# Nanobody substitutions against a DUF86 domain-containing protein

The target is a DUF86 domain-containing protein from Anaerolineae.

Target sequence: MNERDKTRLADMLDAARTAVAFTVGRTRESLDSDLMFTFAAVRAIEIVGEAAAQVSQPAREQLNHIPWHNIIGMRNRIVHEYMNVDNDIVWEVLTRNLPFLIRQLEKFNSETDDIEPS

Starting nanobody, numbered sequentially along the chain: QVQLVESGGGLVQPGGSLRLSCAASGFTIRDYAMGWFRQDPGKEREFVAALIAEITVAAYADSVKGRFTISRDNAKNTLYLQMNNPKPEDTAVYYCARADTEENLMAASAFNYWGQGTQVTVSS

This is the structural model for those sequences.
């Protein structure tokens, strides 16, 4: 695992944590009524995908429990024509896919370096 | 039987620090969303911080962001609240709580189990 890959993994983790934290105190219906929440969530999801796309193939193979294709493509699944957002998919990403990603990245970090868990 | 026992409260000077602990028994703390709330006499319980089940994701009330940190130690089955740079308005009884679901975790009504509370007093 080279230093560029470690930086990309840290960016993914930070953005994913940020996105999931937005859901605290909110519900699925909040995406329909609070555009600031929806825009912030979509942007954080984009950042995760952008960072994931820059992770090298060897690092992806080392972290083979992460569904790299799905993570990189998340934005395309949630944005339709004319910038319409599928809030059911956004909520699924925030409450299922990103928590899973965070678990895998935190498990990897605890097994491989000196970074203290928060 | 689920129990939550807070400790570590007391008198602290403004600008100092204090760490609250919440020992959990009867369940595995990692498996549940956990929170800290606080209450002044005659007022409703106020959200302070929450930690999502299984992962290291936390949210904070705006009034404590950057000063307080919620964390857990799964080996000790214990939740913590690190209170840095406390202010007189942080004076309250602090409660540890467990939620069965992760819906609406800033509301006290989302939490099903509560500790007895520990008093924190920040001198003026």
């Amino acid at each position: 695992m080279n230093e560029r890959d470690k930086t990309r993994l840290a960016d993914m983790l930070d953005a994913a944590r940020t996105a999931v934290a937005f859901t605290v105190g909110r519900t699925r219906e909040s995406l329909d009524s609070d555009l600031m929440f929806t825009f912030a969530a979509v942007r954080a999801i984009e950042i995760v995908g952008e960072a994931a796309a820059q992770v090298s193939q060897p690092a992806r193979e080392q972290l083979n429990h992460i569904p790299w294709h799905n993570i990189i493509g998340m934005r395309n699944r949630i944005v339709h024509e004319y910038m319409n957002v599928d809030n059911d998919i956004v909520w699924e990403v925030l409450t299922r896919n990103l928590p899973f990603l965070i678990r895998q990245l935190e498990k990897f970090n605890s097994e491989t370096d000196d970074i203290e868990p928060s | 039987q689920v129990q939550l026992v807070e400790s570590g409260g007391g008198l602290v000077q403004p600008g100092g620090s204090l760490r609250l602990s919440c020992a959990a028994s009867g369940f595995t703390i990692r498996d549940y969303a956990m929170g800290w709330f606080r209450q002044d006499p005659g007022k409703e319980r106020e959200f302070v911080a929450a930690l999502i089940a299984e992962i290291t994701v936390a949210a904070y009330a705006d009034s404590v962001k950057g000063r307080f940190t919620i964390s857990r130690d799964n080996a000790k089955n214990t939740l913590y609240l690190q209170m840095n740079n406390p202010k007189p308005e942080d004076t309250a009884v602090y409660y540890c709580a467990r939620a069965d679901t992760e819906e609406n975790l800033m509301a006290a009504s989302a939490f099903n189990y509560w500790g007895q509370g520990t008093q924190v007093t920040v001198s003026s």

All structures here are computer models, and all binding effects are predicted from them rather than measured.

## Trial 1: isoleucine 55 to aspartate, threonine 56 to leucine, alanine 59 to phenylalanine

Problem: In the binder's CDR2 loop, Ile55 rests against target Pro99, Ile102 and Arg103, Thr56 hydrogen-bonds to target Arg17 and Glu106, and Ala59 touches target Val24. What does replacing all three do?

Solution: The variant scores far below the starting design, which remains the reference, the best design so far. No reliable placement emerges. Charge in a hydrophobic contact, a lost hydroxyl or added bulk could each be responsible.

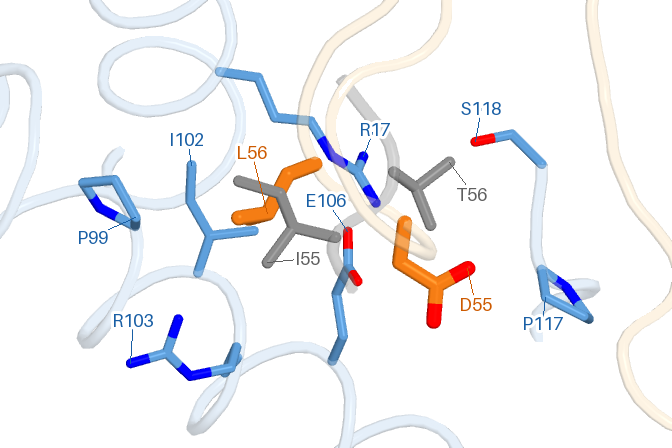
Isoleucine 55 to aspartate and threonine 56 to leucine, overlaid on the earlier pose, with old side chains gray, new ones orange and target residues, including Arg17, Ile102 and Glu106, blue. Here and below, any dashes link polar atoms that lie close in one sampled model; some don't hold up in repeat predictions, and the text doesn't count them.

## Trial 2: threonine 56 to glutamate

Problem: Binder Thr56 bonds to target Arg17 and Glu106 through backbone hydrogen bonds, with a further bond to Glu106. Can an acidic residue serve here?

Solution: Predicted affinity is essentially unchanged, and the reference stays. Glu56 retains the backbone bonds and lies against target Glu106 without the extra bond, suggesting that bond is dispensable.

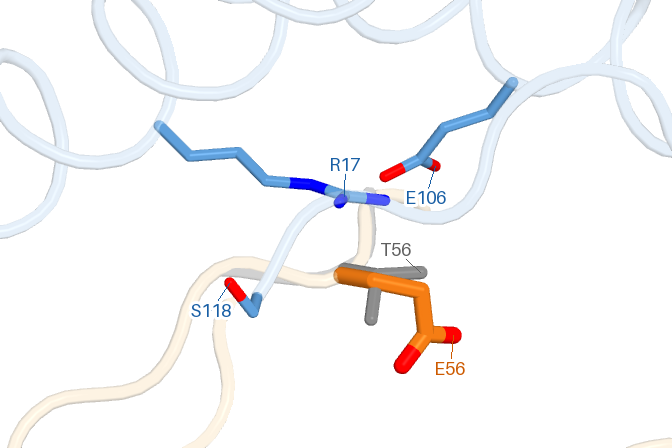
Threonine 56 to glutamate, with target Arg17, Glu106 and Ser118.

## Trial 3: glutamate 103 to glutamine

Problem: Binder Glu103, in CDR3, only grazes target Thr27. Does removing its charge matter?

Solution: The predicted effect is neutral, so the substitution is not kept. Gln103 meets target Trp91, while binder Asn104 and Leu105 gain backbone hydrogen bonds to target Arg26 and Val24, respectively. These added contacts bring no evident benefit.

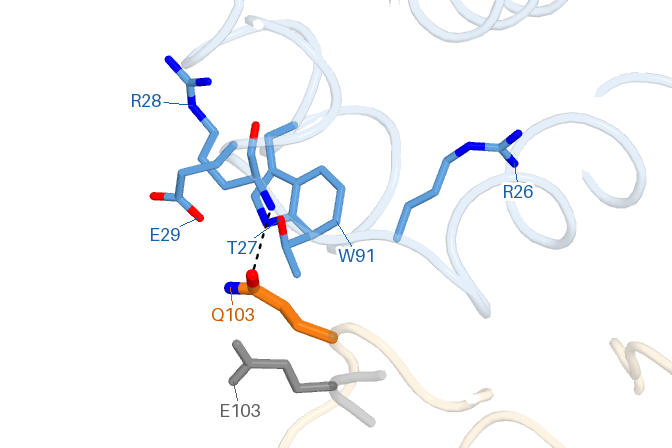
Glutamate 103 to glutamine, with target Arg26, Thr27 and Trp91.

## Trial 4: alanine 58 to serine, glutamate 102 to asparagine, phenylalanine 111 to tyrosine

Problem: Binder Ala58, in CDR2, brushes target Ala21, while Glu102 and Phe111 in CDR3 make no lasting target contact. What happens when these peripheral residues change?

Solution: The combination is predicted to improve binding and becomes the reference. Ser58 still just brushes Ala21, and the other two remain away from the target. The contacts do not explain the gain, and no single substitution can be credited.

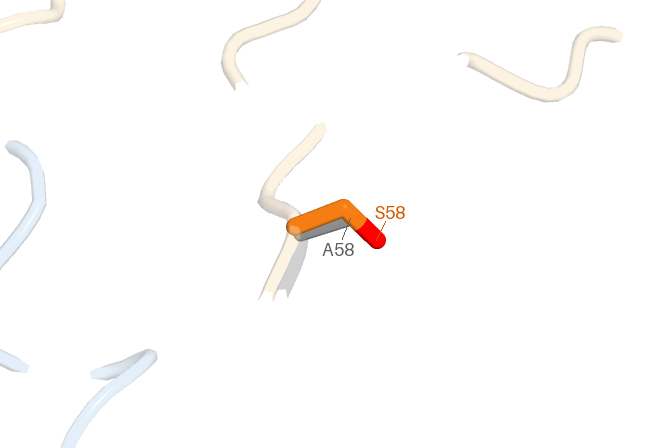
Alanine 58 to serine, with no target residue near enough to draw.

## Trial 5: threonine 56 to leucine

Problem: Binder Thr56 now hydrogen-bonds to target Arg17 and Glu106 and sits against Glu106 and Ser118. How does a nonpolar side chain fare?

Solution: The variant is predicted to bind more weakly and is dropped. The pose shifts, although Leu56 keeps backbone bonds to both charged residues. Since glutamate was tolerated, these polar surroundings may simply suit a polar side chain better.

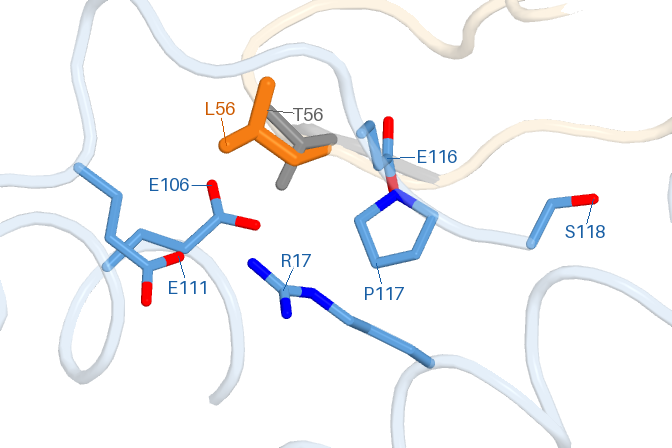
Threonine 56 to leucine, with target Arg17, Glu106 and Ser118.

## Trial 6: isoleucine 52 to threonine, serine 58 to glycine, leucine 105 to isoleucine

Problem: Binder Ile52, in CDR2, leans on target Val24. Binder Ser58 and Leu105 lightly touch target Ala21 and Val24, respectively. How does the interface respond?

Solution: Predicted affinity decreases sharply, and the reference holds. The model cannot place the variant with confidence. Threonine may cover Val24 less well and glycine may loosen the loop, but their effects cannot be separated.

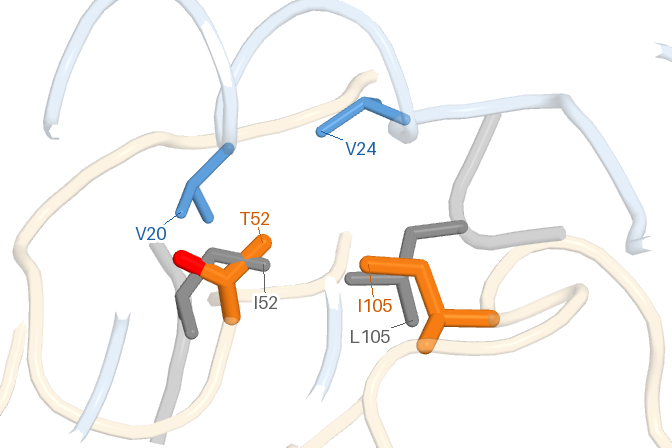
Isoleucine 52 to threonine and leucine 105 to isoleucine, with target Val20 and Val24.

## Trial 7: isoleucine 55 to valine, asparagine 104 to glycine, leucine 105 to tyrosine

Problem: Binder Ile55 contacts target Pro99, Ile102 and Arg103. In CDR3, Asn104 skims target Gly25 and Arg26, and Leu105 skims Val24. What comes of altering both loops?

Solution: The predicted effect is strongly negative, and the variant is discarded. With no dependable pose, the cause is uncertain: valine offers less hydrophobic surface, while glycine and tyrosine could reshape CDR3.

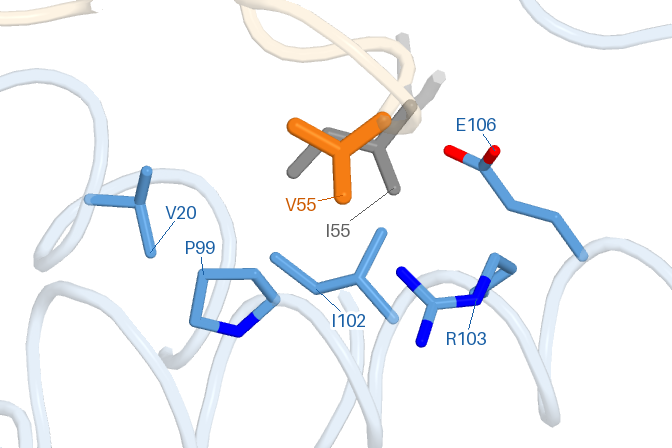
Isoleucine 55 to valine, overlaid on the earlier pose, with target Pro99, Ile102 and Arg103.

## Trial 8: valine 57 to aspartate, asparagine 104 to aspartate, leucine 105 to phenylalanine

Problem: Binder Val57, in CDR2, nestles against target Arg17, Val20 and Ala21, while binder Asn104 and Leu105 skim target residues 24 to 26. What do two acids and a ring do?

Solution: This set is predicted to impair binding severely and is rejected. No convincing complex forms. Burying aspartate against Val20 and Ala21 is a plausible cost, though the CDR3 substitutions may contribute.

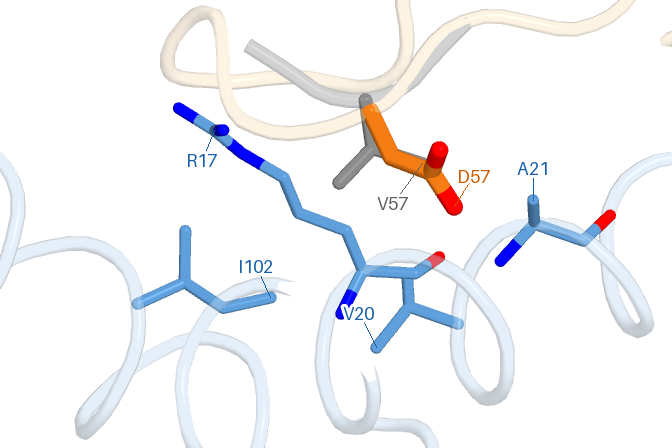
Valine 57 to aspartate, overlaid on the earlier pose, with target Arg17, Val20 and Ala21.

## Trial 9: valine 57 to glutamate

Problem: Binder Val57 touches the positively charged target Arg17 as well as Val20 and Ala21. How does a longer acid fare on its own?

Solution: It scores far below the reference and is not adopted. Its position on the target is unresolved. The site probably needs nonpolar contact, and a nearby arginine does not appear to repay the cost of stripping water from a carboxylate.

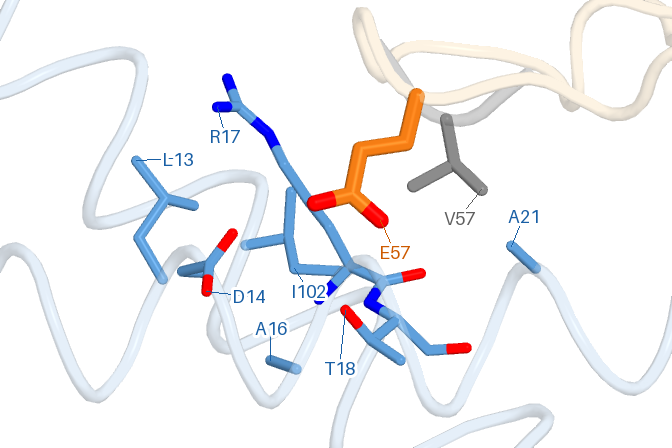
Valine 57 to glutamate, overlaid on the earlier pose, with target Arg17, Ala21 and Ile102.

## Trial 10: threonine 56 to glycine, serine 58 to valine, alanine 59 to glycine

Problem: Binder Thr56 bonds to target Arg17 and Glu106, Ser58 grazes target Ala21, and Ala59 meets target Val24. What follows from redistributing bulk along CDR2?

Solution: Predicted affinity falls steeply, leaving the reference in place. No trustworthy pose is found. The glycines remove side-chain contacts and may make the loop too flexible, although valine could also interfere.

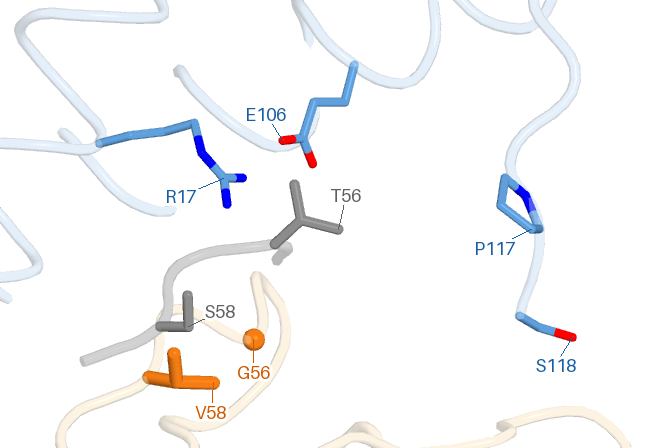
Threonine 56 to glycine and serine 58 to valine, with target Arg17, Glu106 and Ser118.

## Trial 11: isoleucine 52 to asparagine, isoleucine 55 to valine, leucine 105 to tyrosine

Problem: Binder Ile52 covers target Val24, which binder Leu105 also brushes, and Ile55 lies on target Pro99, Ile102 and Arg103. What is their combined effect when replaced?

Solution: The variant is predicted to bind much more weakly and is set aside. It has no reliable docking position. Trimming both isoleucines plausibly erodes hydrophobic contact, with tyrosine's share unknown.

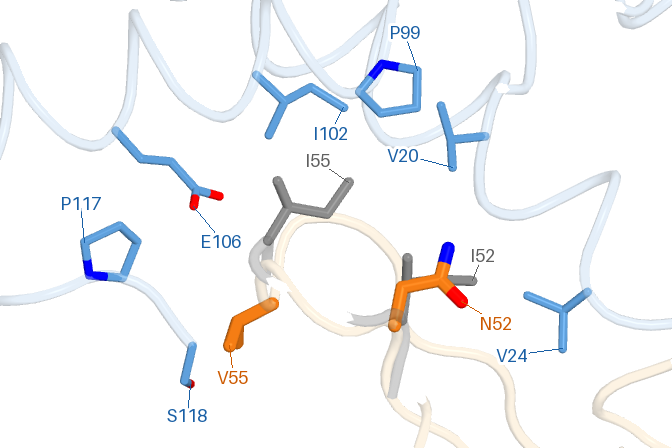
Isoleucine 52 to asparagine and isoleucine 55 to valine, overlaid on the earlier pose, with target Val24, Pro99 and Ile102.

## Trial 12: isoleucine 52 to phenylalanine

Problem: Binder Ile52 contacts target Val24, in a loop beside a helix. What does an aromatic ring do here?

Solution: Predicted affinity increases, and this variant becomes the reference. Phe52 keeps Val24 and also reaches Val20 on the target helix. The broader nonpolar side chain likely shields more of this hydrophobic patch from water.

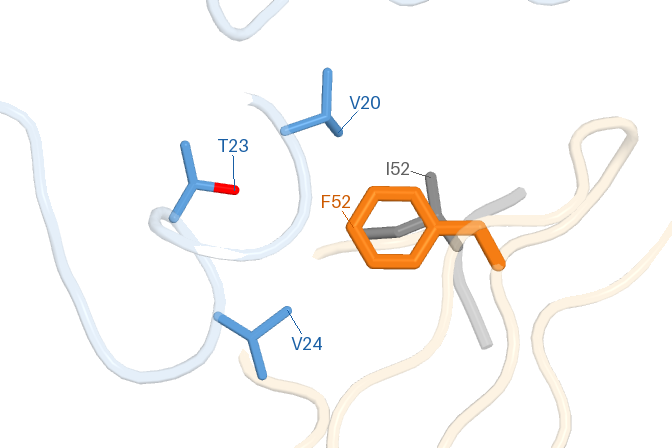
Isoleucine 52 to phenylalanine, with target Val20, Thr23 and Val24.

## Trial 13: phenylalanine 52 to tyrosine, isoleucine 55 to valine, methionine 106 to tryptophan

Problem: Binder Phe52 spans target Val20 and Val24, and Ile55 meets target Pro99, Ile102 and Arg103. Binder Met106, in CDR3, rests on target Val24 and Gly25. How do two larger residues and a smaller one fare?

Solution: Together they score far below the reference and are not retained. The binding arrangement is uncertain. Tyrosine and tryptophan might crowd Val24, and valine shortens another contact, so blame cannot be assigned.

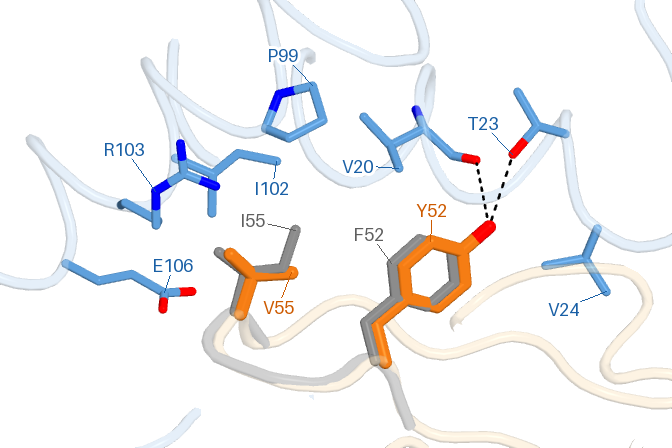
Phenylalanine 52 to tyrosine and isoleucine 55 to valine, with target Val20, Val24 and Ile102.

## Trial 14: valine 57 to serine

Problem: Binder Val57 sits against target Arg17, Val20 and Ala21. Can a small, uncharged polar residue stand in?

Solution: Serine is predicted to impair binding greatly, so valine stays. No credible pose results. Taken with glutamate, this suggests that avoiding charge is not enough, and that valine's hydrophobic bulk matters.

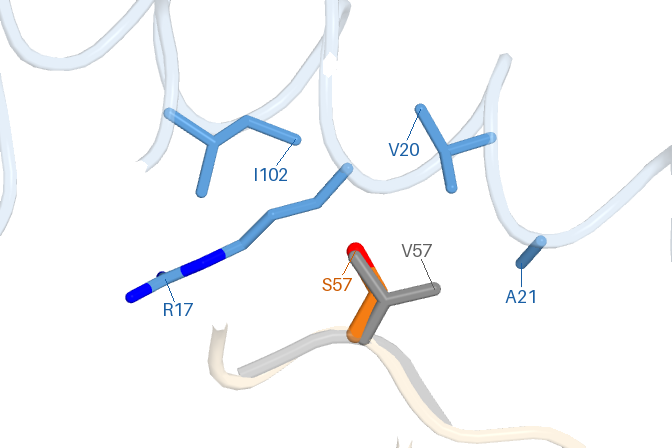
Valine 57 to serine, with target Arg17, Val20 and Ala21.

## Trial 15: threonine 56 to tyrosine, valine 57 to alanine, alanine 59 to glycine

Problem: Binder Thr56 bonds to target Arg17 and Glu106, Val57 contacts target Arg17, Val20 and Ala21, and Ala59 touches target Val24. What happens when one grows and two shrink?

Solution: The predicted effect is heavily negative, and the reference stands. Tyr56 keeps the backbone bonds and reaches target Glu116, and binder Phe47 gains contact with Val24. However, Ala57 retains only Val20, and Gly59 scarcely reaches Val24. Thinner hydrophobic packing may outweigh the additions.

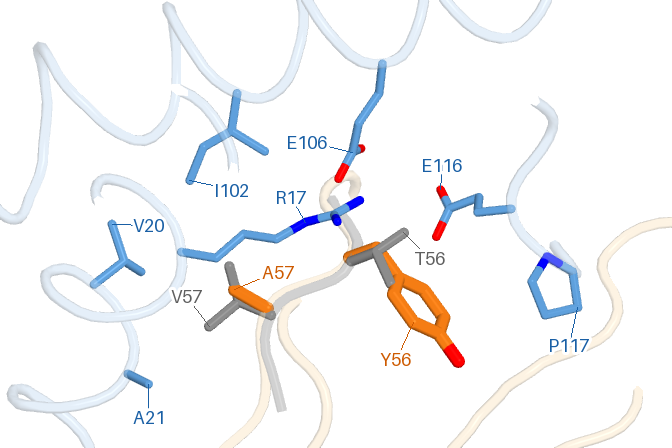
Threonine 56 to tyrosine and valine 57 to alanine, with target Arg17, Val20 and Glu116.

## Trial 16: arginine 30 to asparagine, phenylalanine 52 to isoleucine, threonine 101 to asparagine

Problem: Binder Phe52 covers target Val20 and Val24, whereas Arg30 in CDR1 and Thr101 in CDR3 have no stable target contact. What does restoring isoleucine alongside two asparagines do?

Solution: Predicted affinity decreases, and the variant is dropped. Ile52 loses Val20, and neither asparagine engages the target. Binder Leu105 gains packing and a backbone bond with Val24. The decline fits trial 12, though the asparagines may play a part.

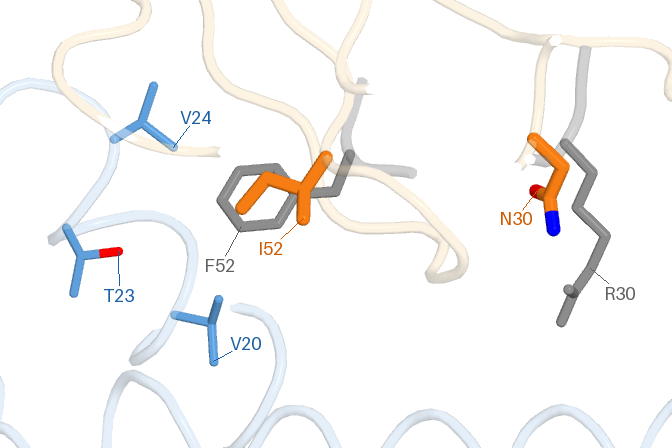
Arginine 30 to asparagine and phenylalanine 52 to isoleucine, with target Val20, Thr23 and Val24.

## Trial 17: threonine 56 to proline

Problem: Binder Thr56 is linked to target Arg17 and Glu106 by hydrogen bonds. What does a rigid ring do at this position?

Solution: The variant is predicted to bind far more weakly and is rejected. Pro56 touches target Arg17, Ile102 and Glu106, but hydrogen-bonds only to Arg17. Proline lacks a backbone NH, which probably costs the Glu106 bond that glutamate and leucine both preserved.

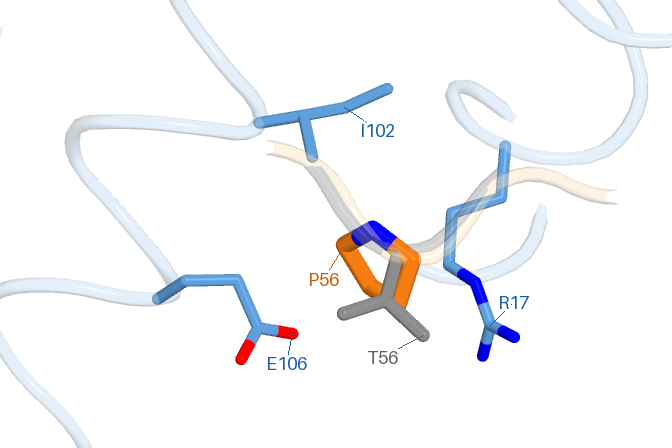
Threonine 56 to proline, with target Arg17, Ile102 and Glu106.

## Trial 18: isoleucine 55 to valine

Problem: Binder Ile55 lies across target Pro99, Ile102 and Arg103. What does removing one carbon do by itself?

Solution: Valine scores below the reference, so isoleucine stays. Val55 keeps Ile102 and Arg103 but loses Pro99, apparently because it is too short. The drop is smaller than in trials 7, 11 and 13, suggesting their other substitutions also contributed.

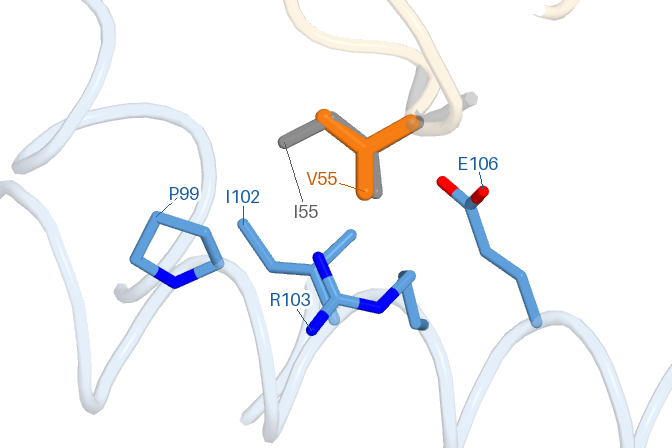
Isoleucine 55 to valine, with target Pro99, Ile102 and Arg103.

## The overall best design

The best design comes from trial 12. It carries isoleucine 52 to phenylalanine, alanine 58 to serine, glutamate 102 to asparagine and phenylalanine 111 to tyrosine. It is predicted to bind much more tightly than the start, with moderate confidence in the modelled interface.

Final sequence: QVQLVESGGGLVQPGGSLRLSCAASGFTIRDYAMGWFRQDPGKEREFVAALFAEITVSAYADSVKGRFTISRDNAKNTLYLQMNNPKPEDTAVYYCARADTNENLMAASAYNYWGQGTQVTVSS

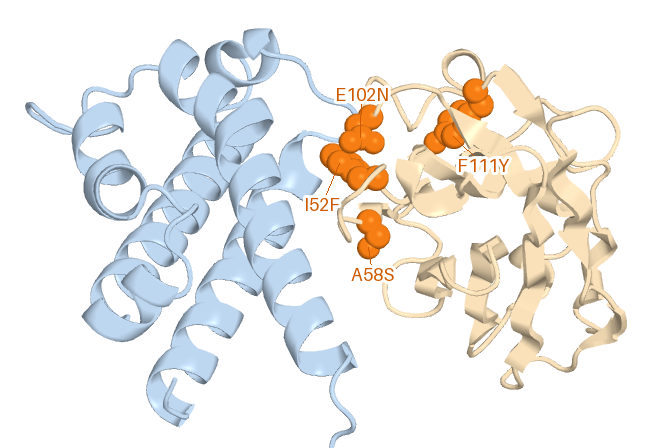
The final complex, with the target pale blue, the binder pale orange and the substituted side chains as orange spheres.

## What this target wants from a binder

The predictions favor a largely hydrophobic CDR2 face: phenylalanine at 52 across target Val20 and Val24, isoleucine at 55 reaching target Pro99, Ile102 and Arg103, and valine at 57 against target Arg17, Val20 and Ala21. At binder position 56 they favor a polar residue, threonine or glutamate, with a backbone free to bond to target Arg17 and Glu106.

Binder Glu54 forms a salt bridge with target Arg103, while binder Ala59 and Met106 help cover target Val24. Their preferences are less certain, because Glu54 is never varied and the others change only in combinations. Ser58, Asn102 and Tyr111 in the binder are favored as a group, for unclear reasons.

The predictions argue against polar or acidic residues at 57, a shorter side chain at 55, and leucine or especially proline at 56. Extra CDR3 contacts alone do not ensure a predicted gain.